User: My target is 2-iminobutanoate/2-iminopropanoate deaminase, and I have a 63-residue minibinder for it.

The target's sequence is MTQRRVILSGSTFEEQIGYARAVVDGDRVYVSGTTGFDYTAMTISDDVVEQAEQCLRNIEAALAEAGCTFDDVVRVRYLLPDRADFEPCWPVLRRRFGTVRPAATMLECGLADPRMKIEIEVDARRTAG

The starting binder is SKQRERNLHLIESFRKALAKAKPGSLPYMLDALERGERKAADDPEIQAGLRELADEARRLMAQ

Predicted structure:
Amino acid sequence: MTQRRVILSGSTFEEQIGYARAVVDGDRVYVSGTTGFDYTAMTISDDVVEQAEQCLRNIEAALAEAGCTFDDVVRVRYLLPDRADFEPCWPVLRRRFGTVRPAATMLECGLADPRMKIEIEVDARRTAG
Amino acid sequence: SKQRERNLHLIESFRKALAKAKPGSLPYMLDALERGERKAADDPEIQAGLRELADEARRLMAQ
């Protein structure tokens, strides 16, 4: 039996565009593309490495609400306006993904807000322990 | 250590999620907390933190 539910952050963009923070569909979890905006401080760092750290914190919060951890991630996509910014992020990414080793894609592409230097999208699969 | 730091961030993420948890999320969160508790057998403080959150999730589900 497939149960589908959405996880919402309460953002006005979710209603205006018709998207969710994450979708849980059976054992699959799809987390929307996530940027490095710090919603507690209401700021975003100028440093792509700090943005990547914040992306991963924001993703972890969404995964937790879906009942997942980074150990459940099976697919990751990295979206950066400047491909030169990717390698500086590798130590941060390795700390989170180095053991679980999801399938990965990196794309050089524009993002919706020019302050954003990296956006990260993950898919996870919930497993029975 | 790096693993301990990651585990502390995980605990904090679940604590925040439980504080705002919708009823439909609780079974999924409990499952993840129980898995984390089993994986943390080598760090008693982390294991205890995850167990406390799992107990809280169970308490919320019983209400």
């Amino acid at each position: 039996m497939t149960q589908r539910r959405v996880i919402l952050s309460g953002s006005t963009f979710e209603e205006q565009i018709g998207y969710a923070r994450a979708v849980v569909d059976g054992d699959r979890v799809y987390v929307s593309g996530t940027t490095g905006f710090d919603y507690t401080a209401m700021t975003i760092s100028d440093d792509v490495v700090e943005q990547a750290e914040q992306c991963l914190r924001n993703i972890e919060a969404a995964l937790a609400e879906a009942g997942c951890t980074f150990d459940d991630v099976v697919r990751v996509r990295y979206l950066l306006p400047d491909r030169a910014d990717f390698e500086p992020c590798w130590p941060v990414l390795r700390r989170r993904f180095g053991t679980v080793r999801p399938a990965a894609t990196m794309l050089e592409c524009g993002l919706a807000d020019p302050r954003m230097k990296i956006e990260i999208e993950v898919d996870a699969r919930r497993t029975a322990g | 250590s790096k693993q301990r730091e990651r585990n502390l961030h995980l605990i904090e993420s679940f604590r925040k999620a439980l504080a705002k948890a919708k009823p439909g999320s609780l079974p999924y969160m409990l499952d993840a907390l129980e898995r984390g508790e089993r994986k943390a057998a080598d760090d008693p403080e982390i294991q205890a933190g995850l167990r406390e959150l799992a107990d809280e999730a169970r308490r919320l589900m019983a209400q």

Where does the binder sit?

Advisor: Two binder helices cover a site formed by the target's helical residues from Arg57 to Ala66, the Gly67 to Thr69 loop, and Asp71 and Asp72. The site also takes in the target's Arg5, Arg95, Arg96 and its tail, Arg126 to Gly129. All structures and outcomes here are computed predictions, not measurements.

User: What does the binder swap Leu10→Asn do?

Advisor: Leu10, in the first helix, rests against target Thr69. The swap is predicted to diminish binding. No reliable pose emerges, but a polar amide may be a poor substitute for leucine's nonpolar surface.

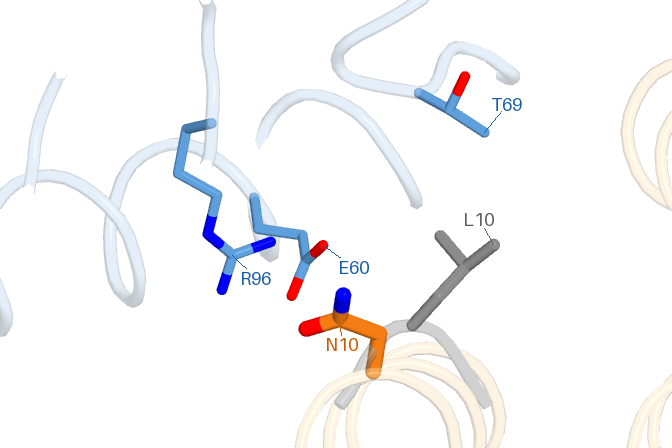
Leu10→Asn near target Glu60, Thr69 and Arg96, with the old side chain gray, the new one orange and target residues blue. Dashes in these pictures mark polar contacts in a single prediction; the description keeps to bonds found in a majority of the models.

User: And Arg6→Glu + Ser25→Gln?

Advisor: Arg6, in the first helix, grazes target Glu60, Arg95 and Arg96, while Ser25, in the second, hydrogen-bonds to target Arg5. Together the swaps are predicted to diminish binding. The variant's placement is uncertain, and neither swap can be blamed alone.

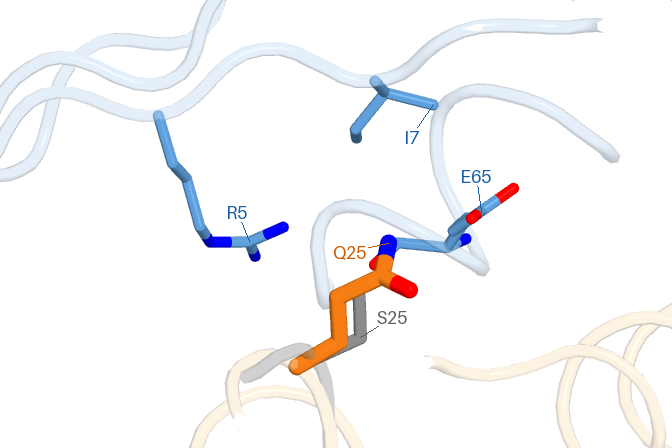
Ser25→Gln with target Arg5, Ile7 and Glu65.

User: What about His9→Thr?

Advisor: His9, in the first helix, lies against target Arg57 and hydrogen-bonds to it. Predicted binding is about unchanged. Threonine only brushes target Glu60 and Arg96, suggesting that the Arg57 contact is dispensable.

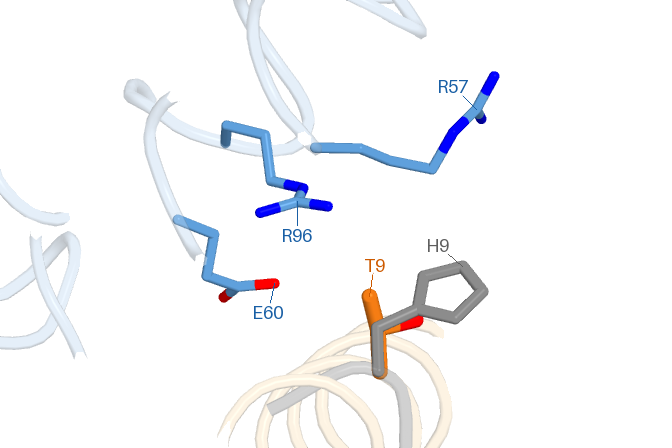
His9→Thr among target Arg57, Glu60 and Arg96.

User: How does Arg38→Leu fare?

Advisor: Arg38, in the second helix, has no lasting contact with the target. Leucine here is predicted to diminish binding. The pose becomes uncertain, and the contacts do not explain why.

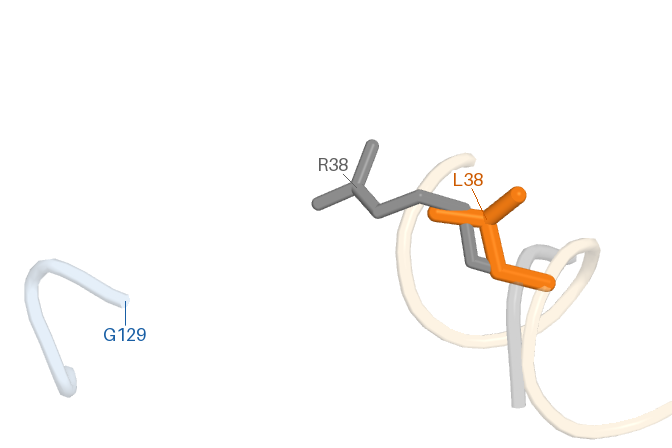
Arg38→Leu with target Gly129.

User: And Arg35→Lys?

Advisor: From the second helix, Arg35 forms a salt bridge with target Asp72 and a hydrogen bond to the backbone of target Gly67. The swap leaves predicted binding much the same. Lysine hydrogen-bonds to target Thr127 instead, which may offset the loss. The starting design remains the current lead.

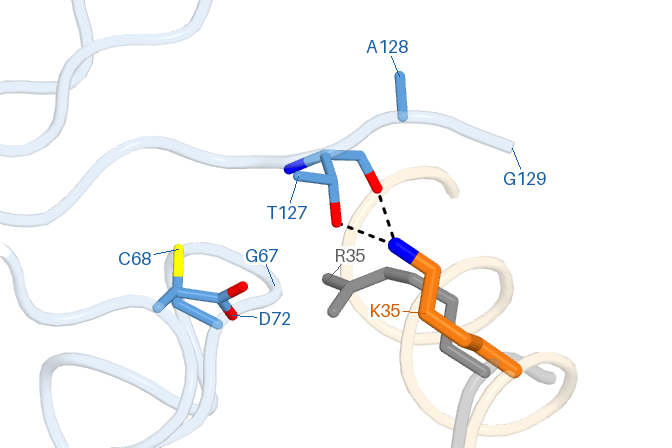
Arg35→Lys with target Gly67, Asp72 and Thr127.

User: What happens with Phe14→Ile?

Advisor: Phe14, in the first helix, presses against target Ala64 and Thr69. This swap is predicted to diminish binding. There is no dependable pose, though a smaller, branched side chain plausibly cannot cover the same surface as the ring.

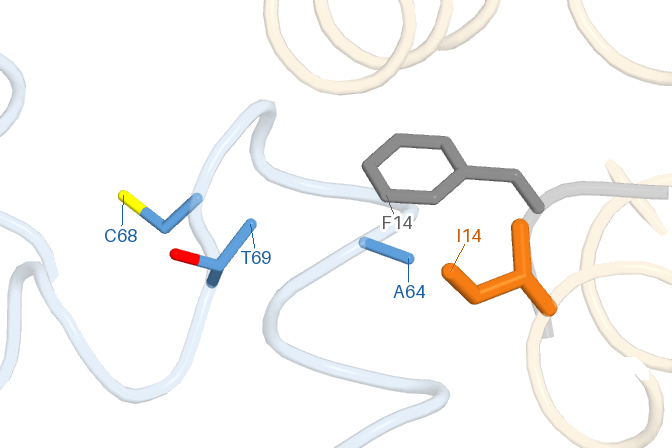
Phe14→Ile beside target Ala64, Cys68 and Thr69.

User: And Met29→Arg?

Advisor: Met29, in the second helix, leans on target Glu65. Arginine is predicted to diminish binding sharply, and the binder finds no settled position. Although arginine could pair with glutamate, this spot may need methionine's uncharged packing more.

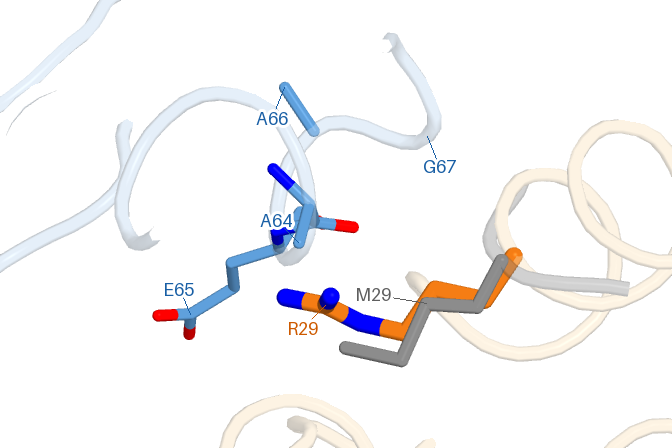
Met29→Arg beside target Ala64 to Gly67.

User: What about Lys2→Ile + Ser13→Ala?

Advisor: Both sit in the first helix. Lys2 skims target Arg95, and Ser13 touches and hydrogen-bonds to target Glu60. The pair is predicted to boost binding greatly, and this variant becomes the current lead.

Ile2 still only skims Arg95, and Ala13 meets Glu60 without the hydrogen bond. Binder Arg6 gains a hydrogen bond to target Thr99, while binder His9 stops packing against target Arg57. Alanine may help by stabilizing the helix, but the two swaps' effects cannot be separated.

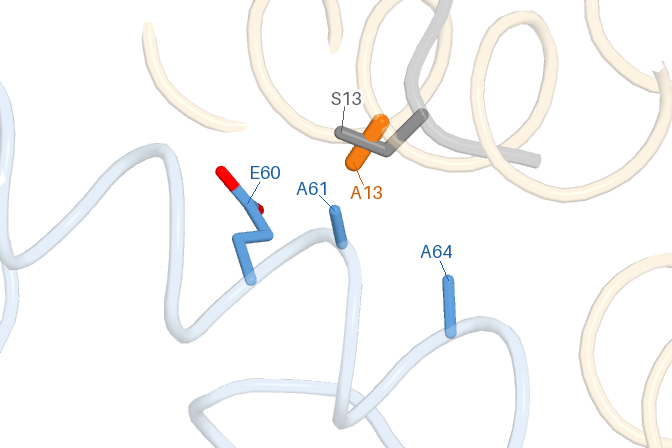
Ser13→Ala facing target Glu60, Ala61 and Ala64.

User: On that lead, what does Phe14→His do?

Advisor: Phe14 now rests on target Ala64. Histidine is predicted to diminish binding severely. It still reaches Ala64, but binder Ala17 loses contact with target Ala64 and Glu65. Taken with isoleucine, this suggests that the position needs a large, nonpolar ring.

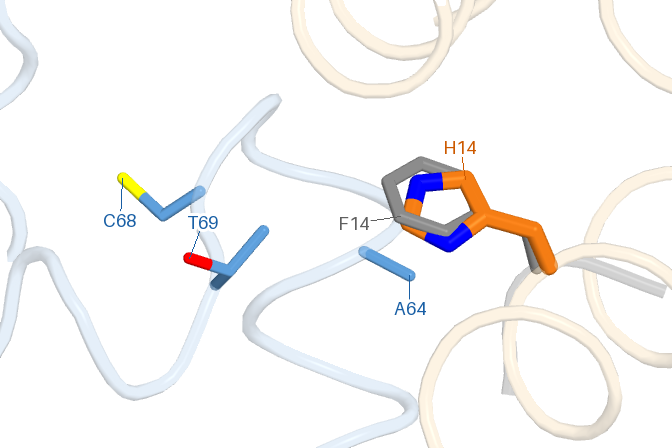
Phe14→His beside target Ala64, Cys68 and Thr69.

User: And Lys39→Met?

Advisor: Lys39, in the second helix, makes a salt bridge with target Asp71. Replacing it is predicted to diminish binding. Methionine hardly reaches Asp71, so the lost charge pair is the likely cause.

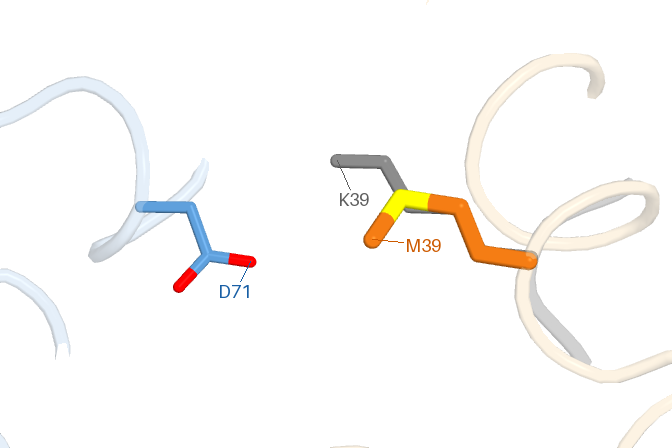
Lys39→Met with target Asp71.

User: What does Met29→Arg do on the current lead?

Advisor: Met29 still lies against target Glu65. Here too, arginine is predicted to diminish binding sharply. Again no trustworthy pose appears, so the swaps carried forward do not seem to make it tolerable.

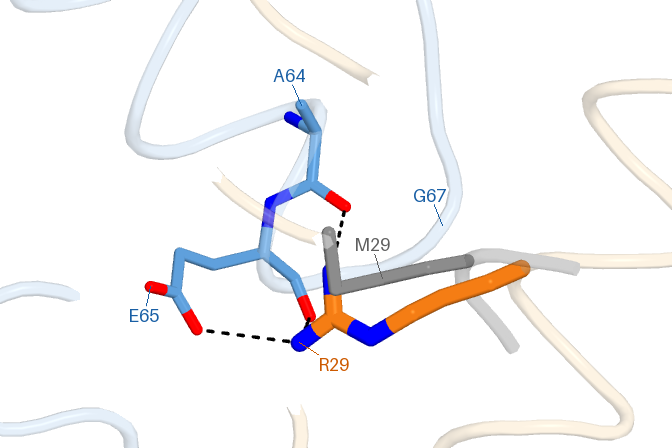
Met29→Arg near target Ala64, Glu65 and Gly67.

User: How about Tyr28→Gln?

Advisor: Tyr28, in the second helix, sits against target Arg5 and Arg126. Predicted binding holds roughly steady, so the current lead keeps tyrosine. Glutamine retains the Arg126 contact and hydrogen-bonds to Arg5. Binder Ser25 loses its own bond to Arg5, while binder Lys20 gains a salt bridge with target Glu65, and these changes may balance out.

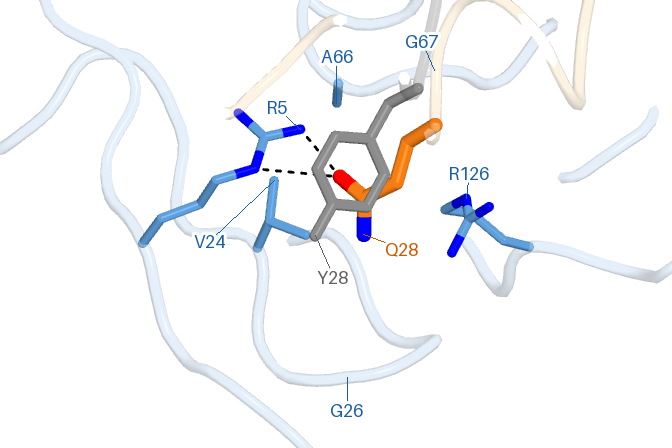
Tyr28→Gln with target Arg5, Gly67 and Arg126.

User: And Asp31→Asn?

Advisor: Asp31, in the second helix, makes only glancing contact with target Thr127 and Gly129. The swap is predicted to boost binding and joins the current lead.

Asparagine hydrogen-bonds to Thr127, including its backbone, and nestles along the target's tail through Gly129. Its amide can donate hydrogen bonds where aspartate cannot, which probably explains the fit. Elsewhere, binder Arg6 loses hydrogen bonds to target Thr99 and the Arg95 backbone, settling against Arg95 and near Arg96. Binder His9 loses its packing against target Arg96.

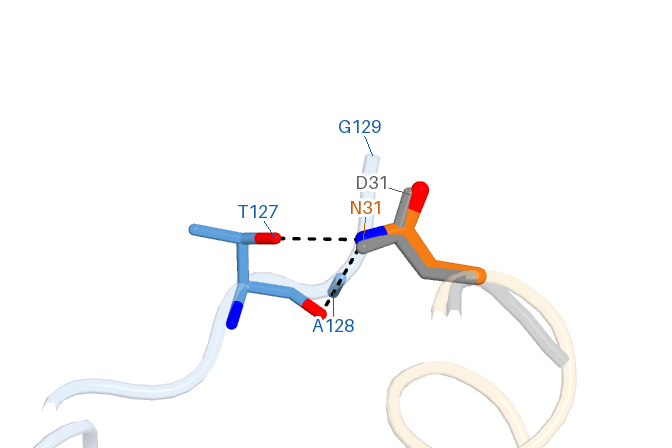
Asp31→Asn alongside target Thr127, Ala128 and Gly129.

User: What about Arg6→Glu alone?

Advisor: Arg6 now forms a salt bridge with target Glu53 but also presses against target Arg95 and Arg96, which share its positive charge. Reversing the charge is predicted to boost binding, and the swap is carried forward.

Glu6 packs against both arginines and forms salt bridges with them, apparently turning repulsion into attraction. That casts suspicion on Ser25→Gln in the earlier pair, although the binder differs elsewhere too.

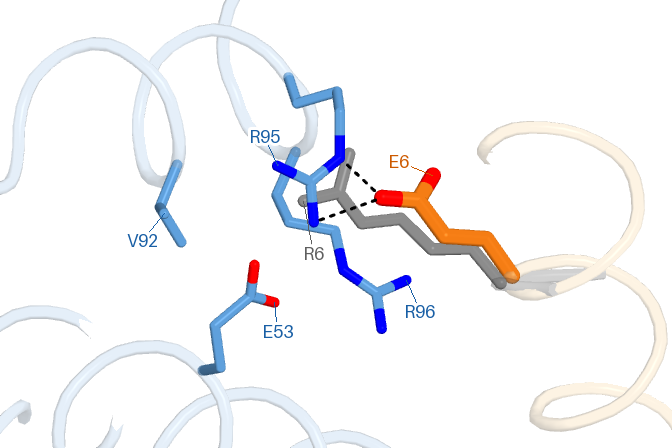
Arg6→Glu among target Glu53, Arg95 and Arg96.

User: And Met29→Glu?

Advisor: In the current lead, Met29 contacts target Glu65 and Gly67. Glutamate is predicted to diminish binding drastically, leaving the pose unresolved. Repulsion from Glu65 may contribute, but since arginine also fares badly, the likelier shared problem is a charge replacing nonpolar packing.

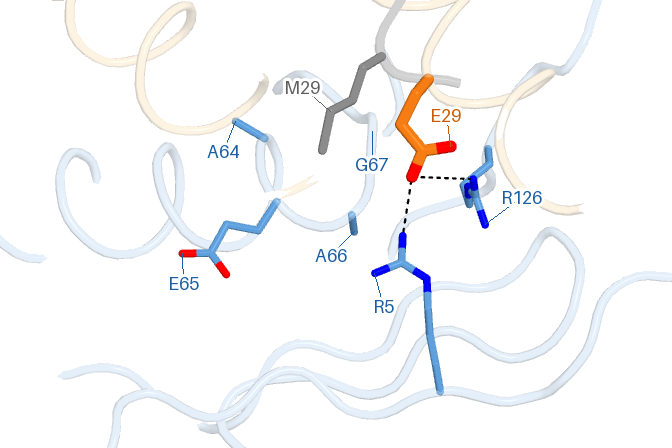
Met29→Glu with target Arg5, Glu65, Gly67 and Arg126.

User: What does Glu6→Ala + Ala32→Leu do?

Advisor: Glu6 pairs with target Arg95 and Arg96, while Ala32, in the second helix, lightly touches target Gly67 and Thr69. The combination is predicted to diminish binding greatly. It yields no reliable pose, and lost salt bridges, crowding by leucine, or both could be responsible.

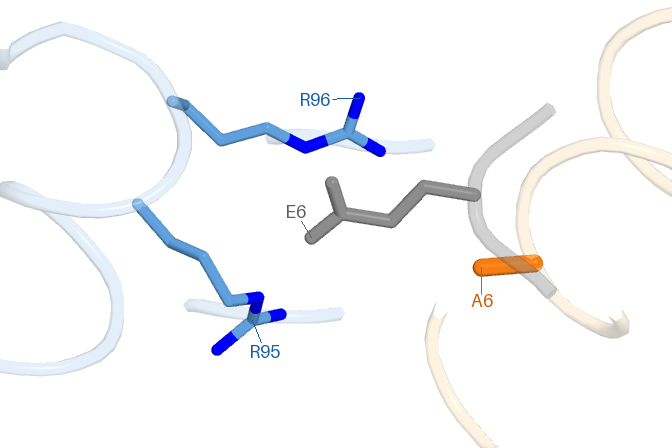
Glu6→Ala with target Arg95 and Arg96.

User: And Ala17→Leu?

Advisor: Ala17, in the first helix, sits against target Ala64 and Glu65. Enlarging it is predicted to diminish binding steeply. The variant cannot be placed with confidence, perhaps because leucine has no room where the helices meet.

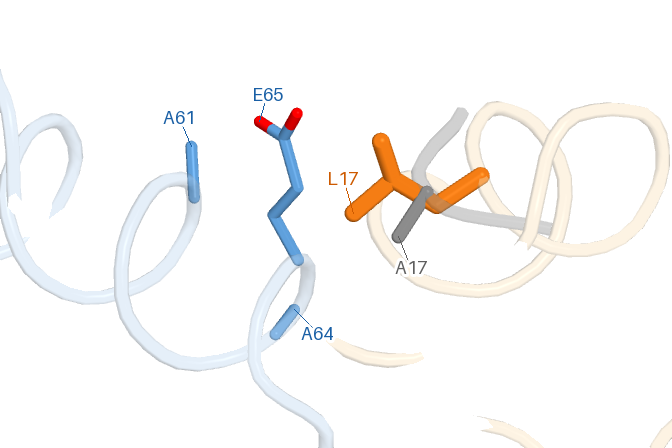
Ala17→Leu facing target Ala61, Ala64 and Glu65.

User: What about Tyr28→Ala?

Advisor: Tyr28 now spans target Gly67, Arg126, Thr127 and Ala128. Trimming it is predicted to diminish binding heavily. Alanine keeps only the Gly67 and Arg126 contacts. Binder Met29 also loses its packing against target Gly67, as does binder Asn31 against target Thr127. Since glutamine is tolerated on an earlier lead, reach may matter more here than the ring itself.

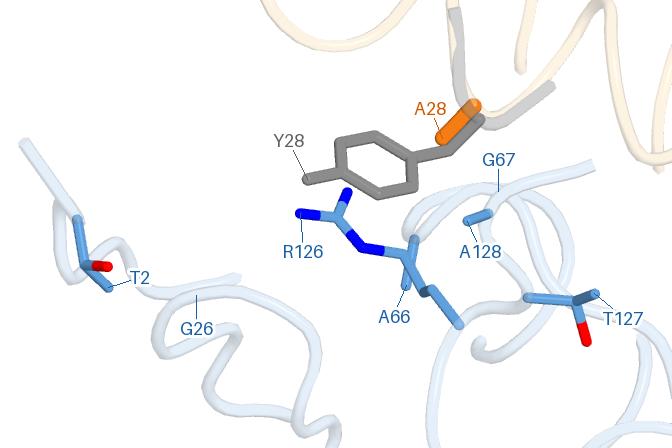
Tyr28→Ala with target Gly67 and Arg126 to Ala128.

User: Which design comes out best overall?

Advisor: It is the current lead, carrying Lys2→Ile + Arg6→Glu + Ser13→Ala + Asp31→Asn. Together these are predicted to boost binding greatly over the start, and the interface is modelled with confidence.

Its sequence is SIQREENLHLIEAFRKALAKAKPGSLPYMLNALERGERKAADDPEIQAGLRELADEARRLMAQ

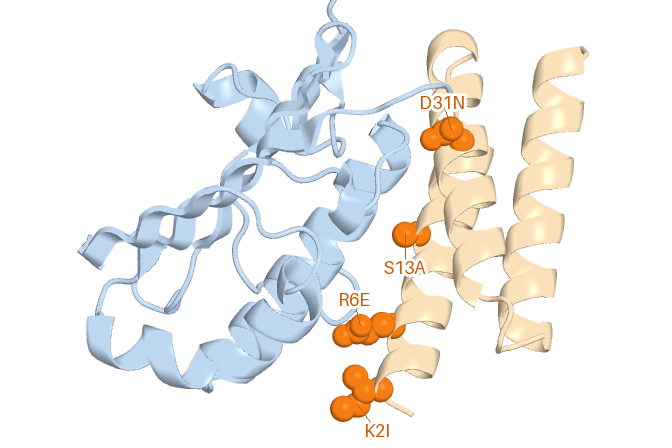
The whole final complex, with the target pale blue, the binder pale orange and the side chains that differ from the start as orange spheres.

User: So what does this target want from a binder?

Advisor: On the binder's first helix, the predictions favor an acidic residue at position 6, facing target Arg95 and Arg96, then nonpolar Leu10, the ring of Phe14 and a small Ala17 along the target surface around Glu60 and Ala64. Ile2 and Ala13 are favored as a pair.

On the second helix, they favor a long side chain at 28, uncharged methionine at 29 against target Glu65 and Gly67, an amide at 31 to hydrogen-bond with target Thr127, and a positive charge at 39 for target Asp71. Binder positions 9 and 35 appear more forgiving, accepting threonine and lysine respectively.

They argue against either charge at binder position 29, asparagine at 10, isoleucine or histidine at 14, bulk at 17 and alanine at 28. Leucine at 38 is disfavored too, a reminder that a residue without a steady target contact is not necessarily free to change.